The starting design is an antibody Fv modelled against an SGNH/GDSL hydrolase family protein from Paraburkholderia terrae, where it sits mainly on one helix. Every structure and binding effect here comes from computation, not experiment.

The target sequence, possibly a single domain: MRSEFRVLFVGNSYTTRNDMPTMLARLLEAGIPDMQVKVDVLAFGGASLAAHWNRGEVQKRLAAQKWNAVVLQDQSTRPLRALKSMQEHVRRFVDEIQISGAKPYLYMTWARKNDPASQANIVTAFQGLAKVTGARVIPVGLA

The starting Fv: VH: EVQLVESGGGLVKPGGSLKLSCAASGFTFSEYLMSWVRQTPEKRLELVAHISSEGSMTYYPDTVKGRFTISRDNAKNTLYLQMSSLKSEDTAMYYCTRSDLGIRAFDYWGQGTTLTVSS VL: DIVMTQSHKFMSTSVGDRVSITCKASQDIEDDLAWYQQRPGQSPKLLIYSASNRFTGVPDRFTGSGSGTDFTFTISSVQAEDLAVYYCQQYYSNPDTFGGGTKLEIK

Numbering is sequential along each chain, and binder residues are marked VH or VL. CDR-H1 and CDR-H2 lie along the target helix carrying R91, R92, D95, E96 and I99. CDR-H3 reaches across to the target's V132 and T133, while VL meets its strand residues K103 and R136. Each trial is compared with the reference, the best design so far.

Trial 1 is VH S30H, in CDR-H1, where the serine only grazes target R91. The variant is predicted to bind about as tightly as the reference. The histidine finds no lasting contact, which suggests this edge position contributes little, and the serine stays.

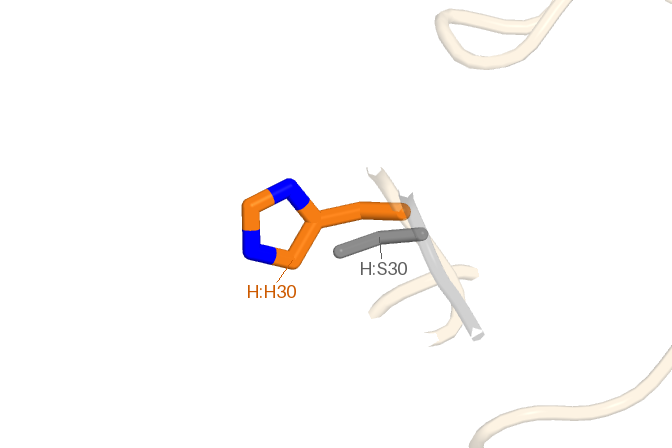
VH S30H, with no target residue near enough to draw; close-ups show old side chains in gray, new ones in orange and target residues in blue. Throughout, dashed lines are the polar contacts of just the one model drawn; a bond that most other predictions lack is treated as absent in the text.

Trial 2 is VH L101H. This CDR-H3 leucine rests against target R91, V94, D95 and T133. In the model, the Fv holds on about as well as before. Histidine loses V94 but hydrogen-bonds to D95, plausibly an even trade of nonpolar for polar contact. Leucine is kept.

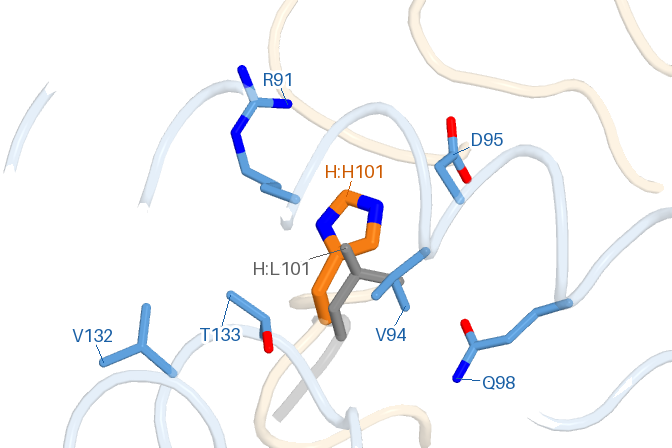
VH L101H among target R91, V94, D95 and T133.

Trial 3 is VH Y59L+G102T. The CDR-H2 tyrosine brushes target I99, and the CDR-H3 glycine makes a main-chain hydrogen bond with the backbone of target V132. The computed effect is unfavorable, and the pair is dropped. The variant has no reliable pose. A branched threonine could disturb that close backbone approach, but the Y59L contribution cannot be separated out.

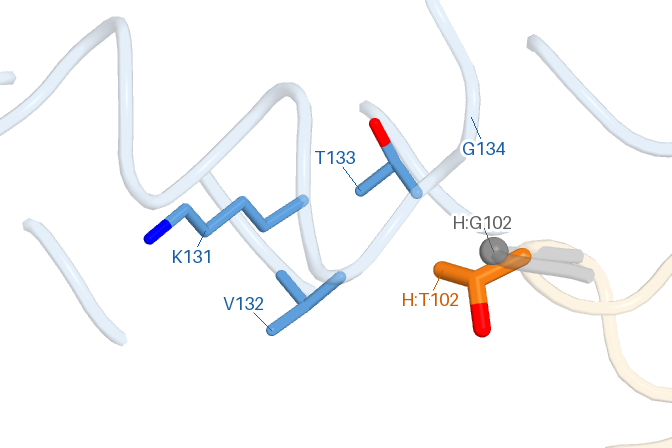
VH G102T beside target K131, V132, T133 and G134.

Trial 4 is VH M57N, in CDR-H2, where methionine lies over target E96, I99 and S100. Predicted affinity falls sharply, so methionine stays. The complex is too uncertain to read contacts from, but a short, polar asparagine probably cannot cover the surface that a long, nonpolar chain does.

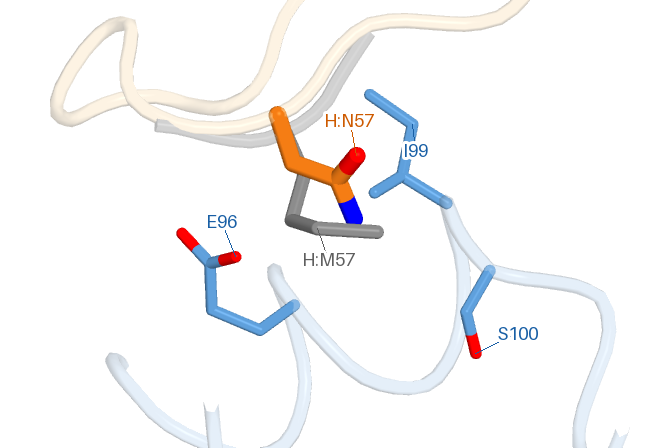
VH M57N with target E96, I99 and S100.

Trial 5 is VH R104L. This CDR-H3 arginine sits near target K103, another positive charge. Predicted binding is much lower, with no dependable pose, and the mutation is discarded. Removing a repulsion would normally help, so the contacts do not explain this result.

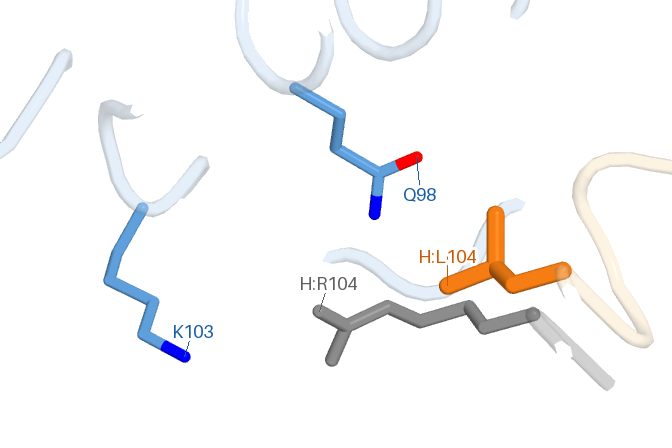
VH R104L near target Q98 and K103.

Trial 6 is VH H50P, at the start of CDR-H2, where histidine touches target I99. The variant is predicted to bind more tightly and becomes the reference. Proline keeps the I99 contact, and VH M57 now also reaches target L62. The compact nonpolar ring may let the loop settle more snugly.

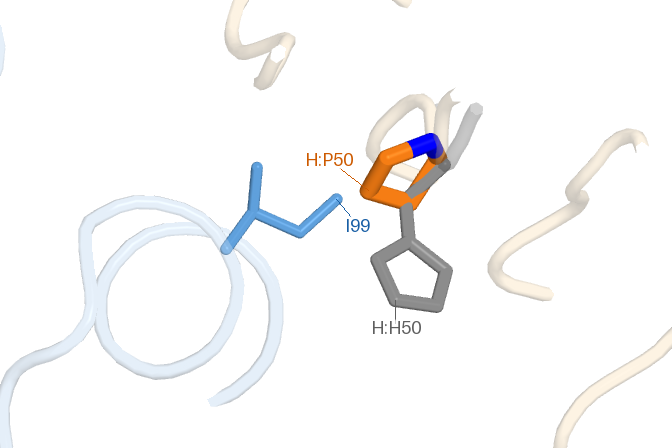
VH H50P next to target I99.

Trial 7 is VH M57L+R104Q. In the reference, the methionine contacts target L62, E96 and I99, while the arginine leans on Q98 near K103. The modelled hold on the target becomes far looser, and neither mutation is kept. No trustworthy pose emerges. Both positions have already suffered from single substitutions, so either could be responsible.

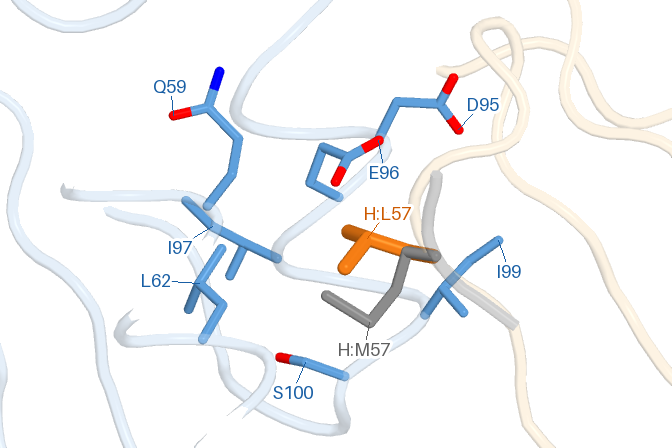
VH M57L laid onto the earlier design's pose, with target L62, E96, I99 and S100.

Trial 8 is VH L33Q+E54M. The CDR-H1 leucine touches target I99. The CDR-H2 glutamate lies against target W53 and forms a salt bridge with R92, but is also near the negative E88. The computed effect is strongly favorable, making this the new reference.

VH Q33 hydrogen-bonds to target D95 while keeping I99, and VH M54 lies against W53 and R92. The like-charge approaches to E88 from both VH E54 and VH E31 disappear. Methionine suits an aromatic ring and an arginine's aliphatic stem, so better packing and less repulsion may outweigh the lost salt bridge. Neither mutation is tested alone, so they share the credit.

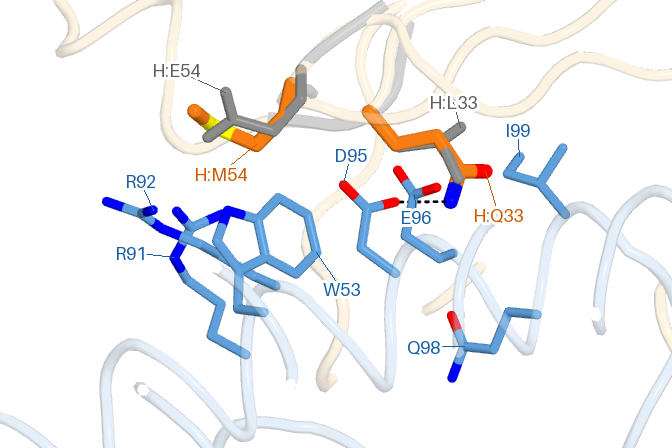
VH L33Q+E54M with target W53, R92, D95 and I99.

Trial 9 is VH E31Q+Q33I, both in CDR-H1. The glutamate contacts target R91 and hydrogen-bonds to it through its backbone, and the glutamine bonds to D95 and touches I99. Predicted affinity stays level, so the reference stands. VH Q31 preserves the R91 contacts, as expected for a backbone bond. VH I33 still touches D95 and I99 but cannot form the hydrogen bond, which suggests that bond is dispensable unless E31Q compensates.

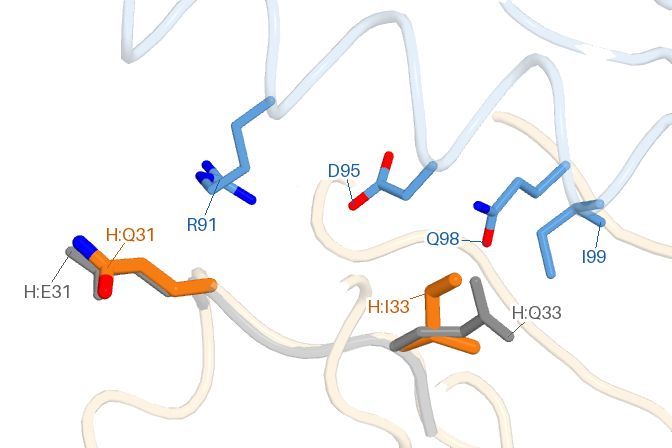
VH E31Q+Q33I with target R91, D95 and I99.

Trial 10 is VH P50Y+S52N, in CDR-H2. Proline touches target I99, while serine sits against D95 and E96 and hydrogen-bonds to E96. Computed binding is lower, and the pair is set aside.

VH Y50 still meets I99, but VH N52 contacts D95 and I99 and loses E96. VH E31 lets go of target R91, and VH M54 of R92. Target R136 gains a salt bridge with VL D31, along with a like-charge neighbor in VH R104. The larger side chains may be shifting the Fv along the helix.

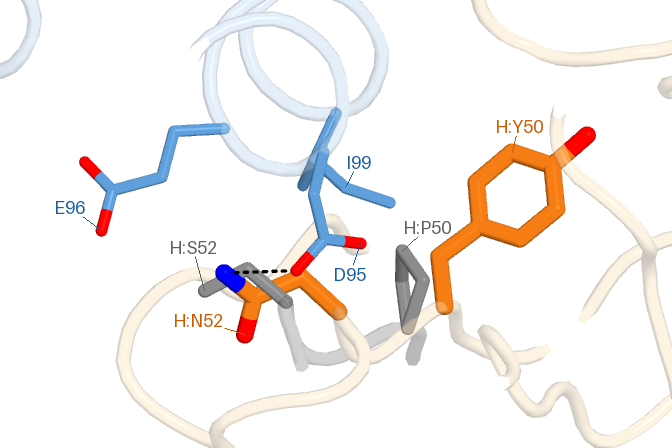
VH P50Y+S52N with target D95, E96 and I99.

Trial 11 is VH R104Y + VL Y92R. The arginine rests on target Q98 near K103, and the CDR-L3 tyrosine lies against K103 with a backbone hydrogen bond to it. The variant is predicted to bind less tightly and is not kept. VH Y104 touches Q98 and G134 and bonds to the T133 backbone. VL R92 still touches K103, but loses the hydrogen bond and brings a positive charge beside it. That could cost binding, though so could losing the VH arginine.

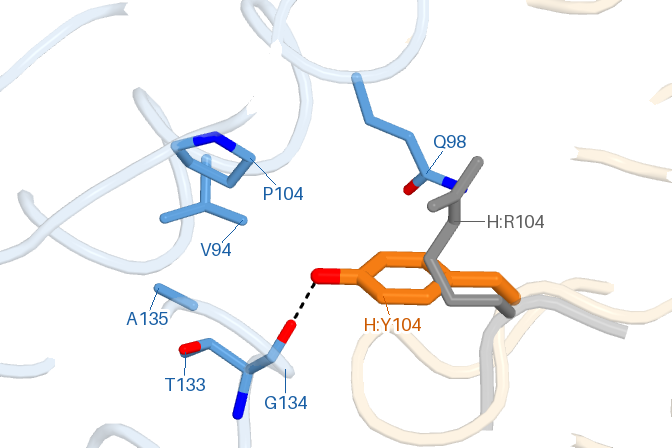
VH R104Y with target Q98, T133 and G134.

Trial 12 is VL D32E, in CDR-L1, where aspartate makes only glancing contact with target K103. The modelled grip is about the same, so aspartate stays. The longer glutamate does form a salt bridge with K103, but exposed charge pairs often gain little over contact with water.

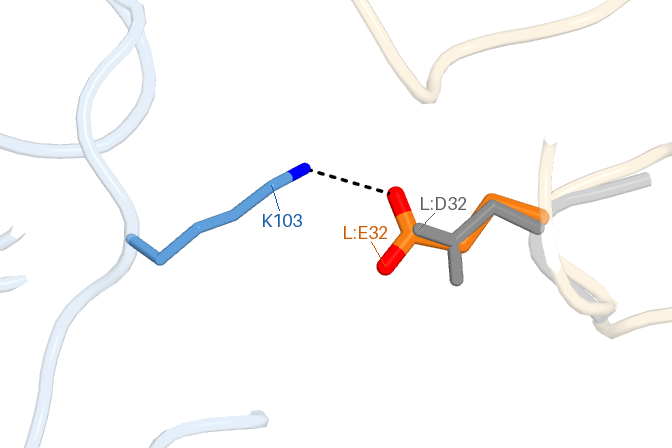
VL D32E beside target K103.

Trial 13 is VH R104G, removing the side chain that lies on target Q98 near K103. The computed effect is unfavorable, and arginine is retained. Glycine makes no stable contact. Since every variant replacing this arginine does worse, it may supply packing or loop support that outweighs its awkward charge.

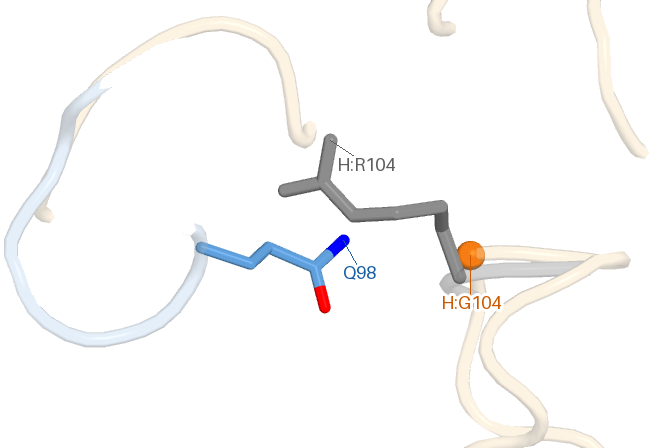
VH R104G near target Q98.

Trial 14 is VH S99T+L101M, both in CDR-H3. The serine has no consistent target contact, and the leucine touches target R91, V94, D95 and T133. Predicted affinity rises, and the pair enters the reference.

VH M101 keeps those partners and adds Q98, while VH T99 stays off the target. VH E31 loses its packing against R91 and again approaches E88. Methionine's reach is a plausible reason for the gain, but threonine could also help by shaping the loop.

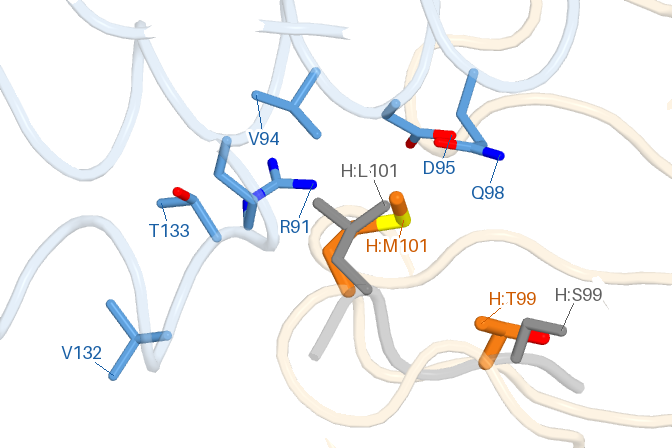
VH S99T+L101M with target R91, V94, D95, Q98 and T133.

Trial 15 is VH S53R+T58L, in CDR-H2. The serine hydrogen-bonds to target R91 and D95, also using its backbone for D95, while the threonine skims I99. Predicted binding is far lower, no convincing pose remains, and the pair is dropped. A bulky, positive arginine would plausibly break those bonds and repel target R91 and R92, although T58L may contribute.

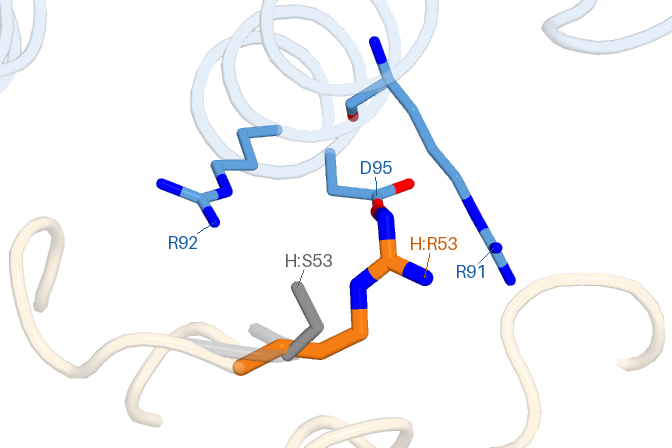
VH S53R with target R91, R92 and D95.

The best design overall is the trial 14 variant, carrying VH L33Q+H50P+E54M+S99T+L101M with VL unchanged. Its interface is confidently modelled, and it is predicted to bind far better than the start.

Its sequence: VH: EVQLVESGGGLVKPGGSLKLSCAASGFTFSEYQMSWVRQTPEKRLELVAPISSMGSMTYYPDTVKGRFTISRDNAKNTLYLQMSSLKSEDTAMYYCTRTDMGIRAFDYWGQGTTLTVSS VL: DIVMTQSHKFMSTSVGDRVSITCKASQDIEDDLAWYQQRPGQSPKLLIYSASNRFTGVPDRFTGSGSGTDFTFTISSVQAEDLAVYYCQQYYSNPDTFGGGTKLEIK

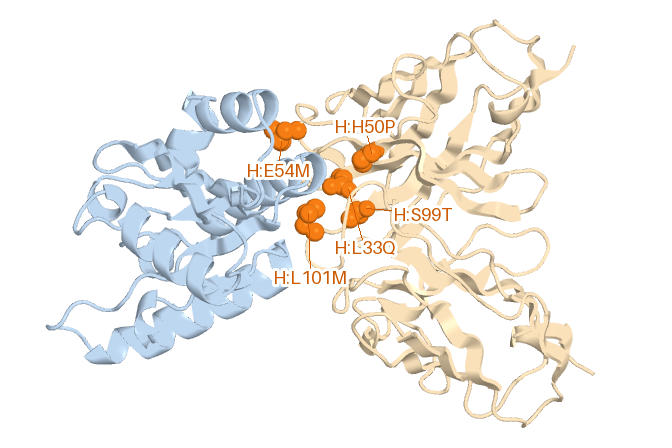
The final complex, target in pale blue and binder in pale orange, with side chains that differ from the start as orange spheres.

For this target, the predictions favor small polar residues against the helix, flanked by flexible nonpolar ones. Serines at VH 52, 53 and 56 hydrogen-bond to target R91, D95 and E96. Methionines at VH 54, 57 and 101 cover the target's W53 and R92, its L62 and I99, and its V94, Q98 and T133, respectively. Compact proline at VH 50 suits target I99, and VH 33 appears to accept glutamine or isoleucine. Backbone bonds from VH G102, VL Y92 and VL N94, plus the salt bridge from VL E30 to target R136, complete the site.

The predictions argue most directly against replacing VH R104 or putting a short polar residue at VH 57. Paired mutations also caution against bulk at VH 50, 52, 53 and 102, and against positive charge at VL 92. An extra salt bridge to target K103 brings no clear predicted gain.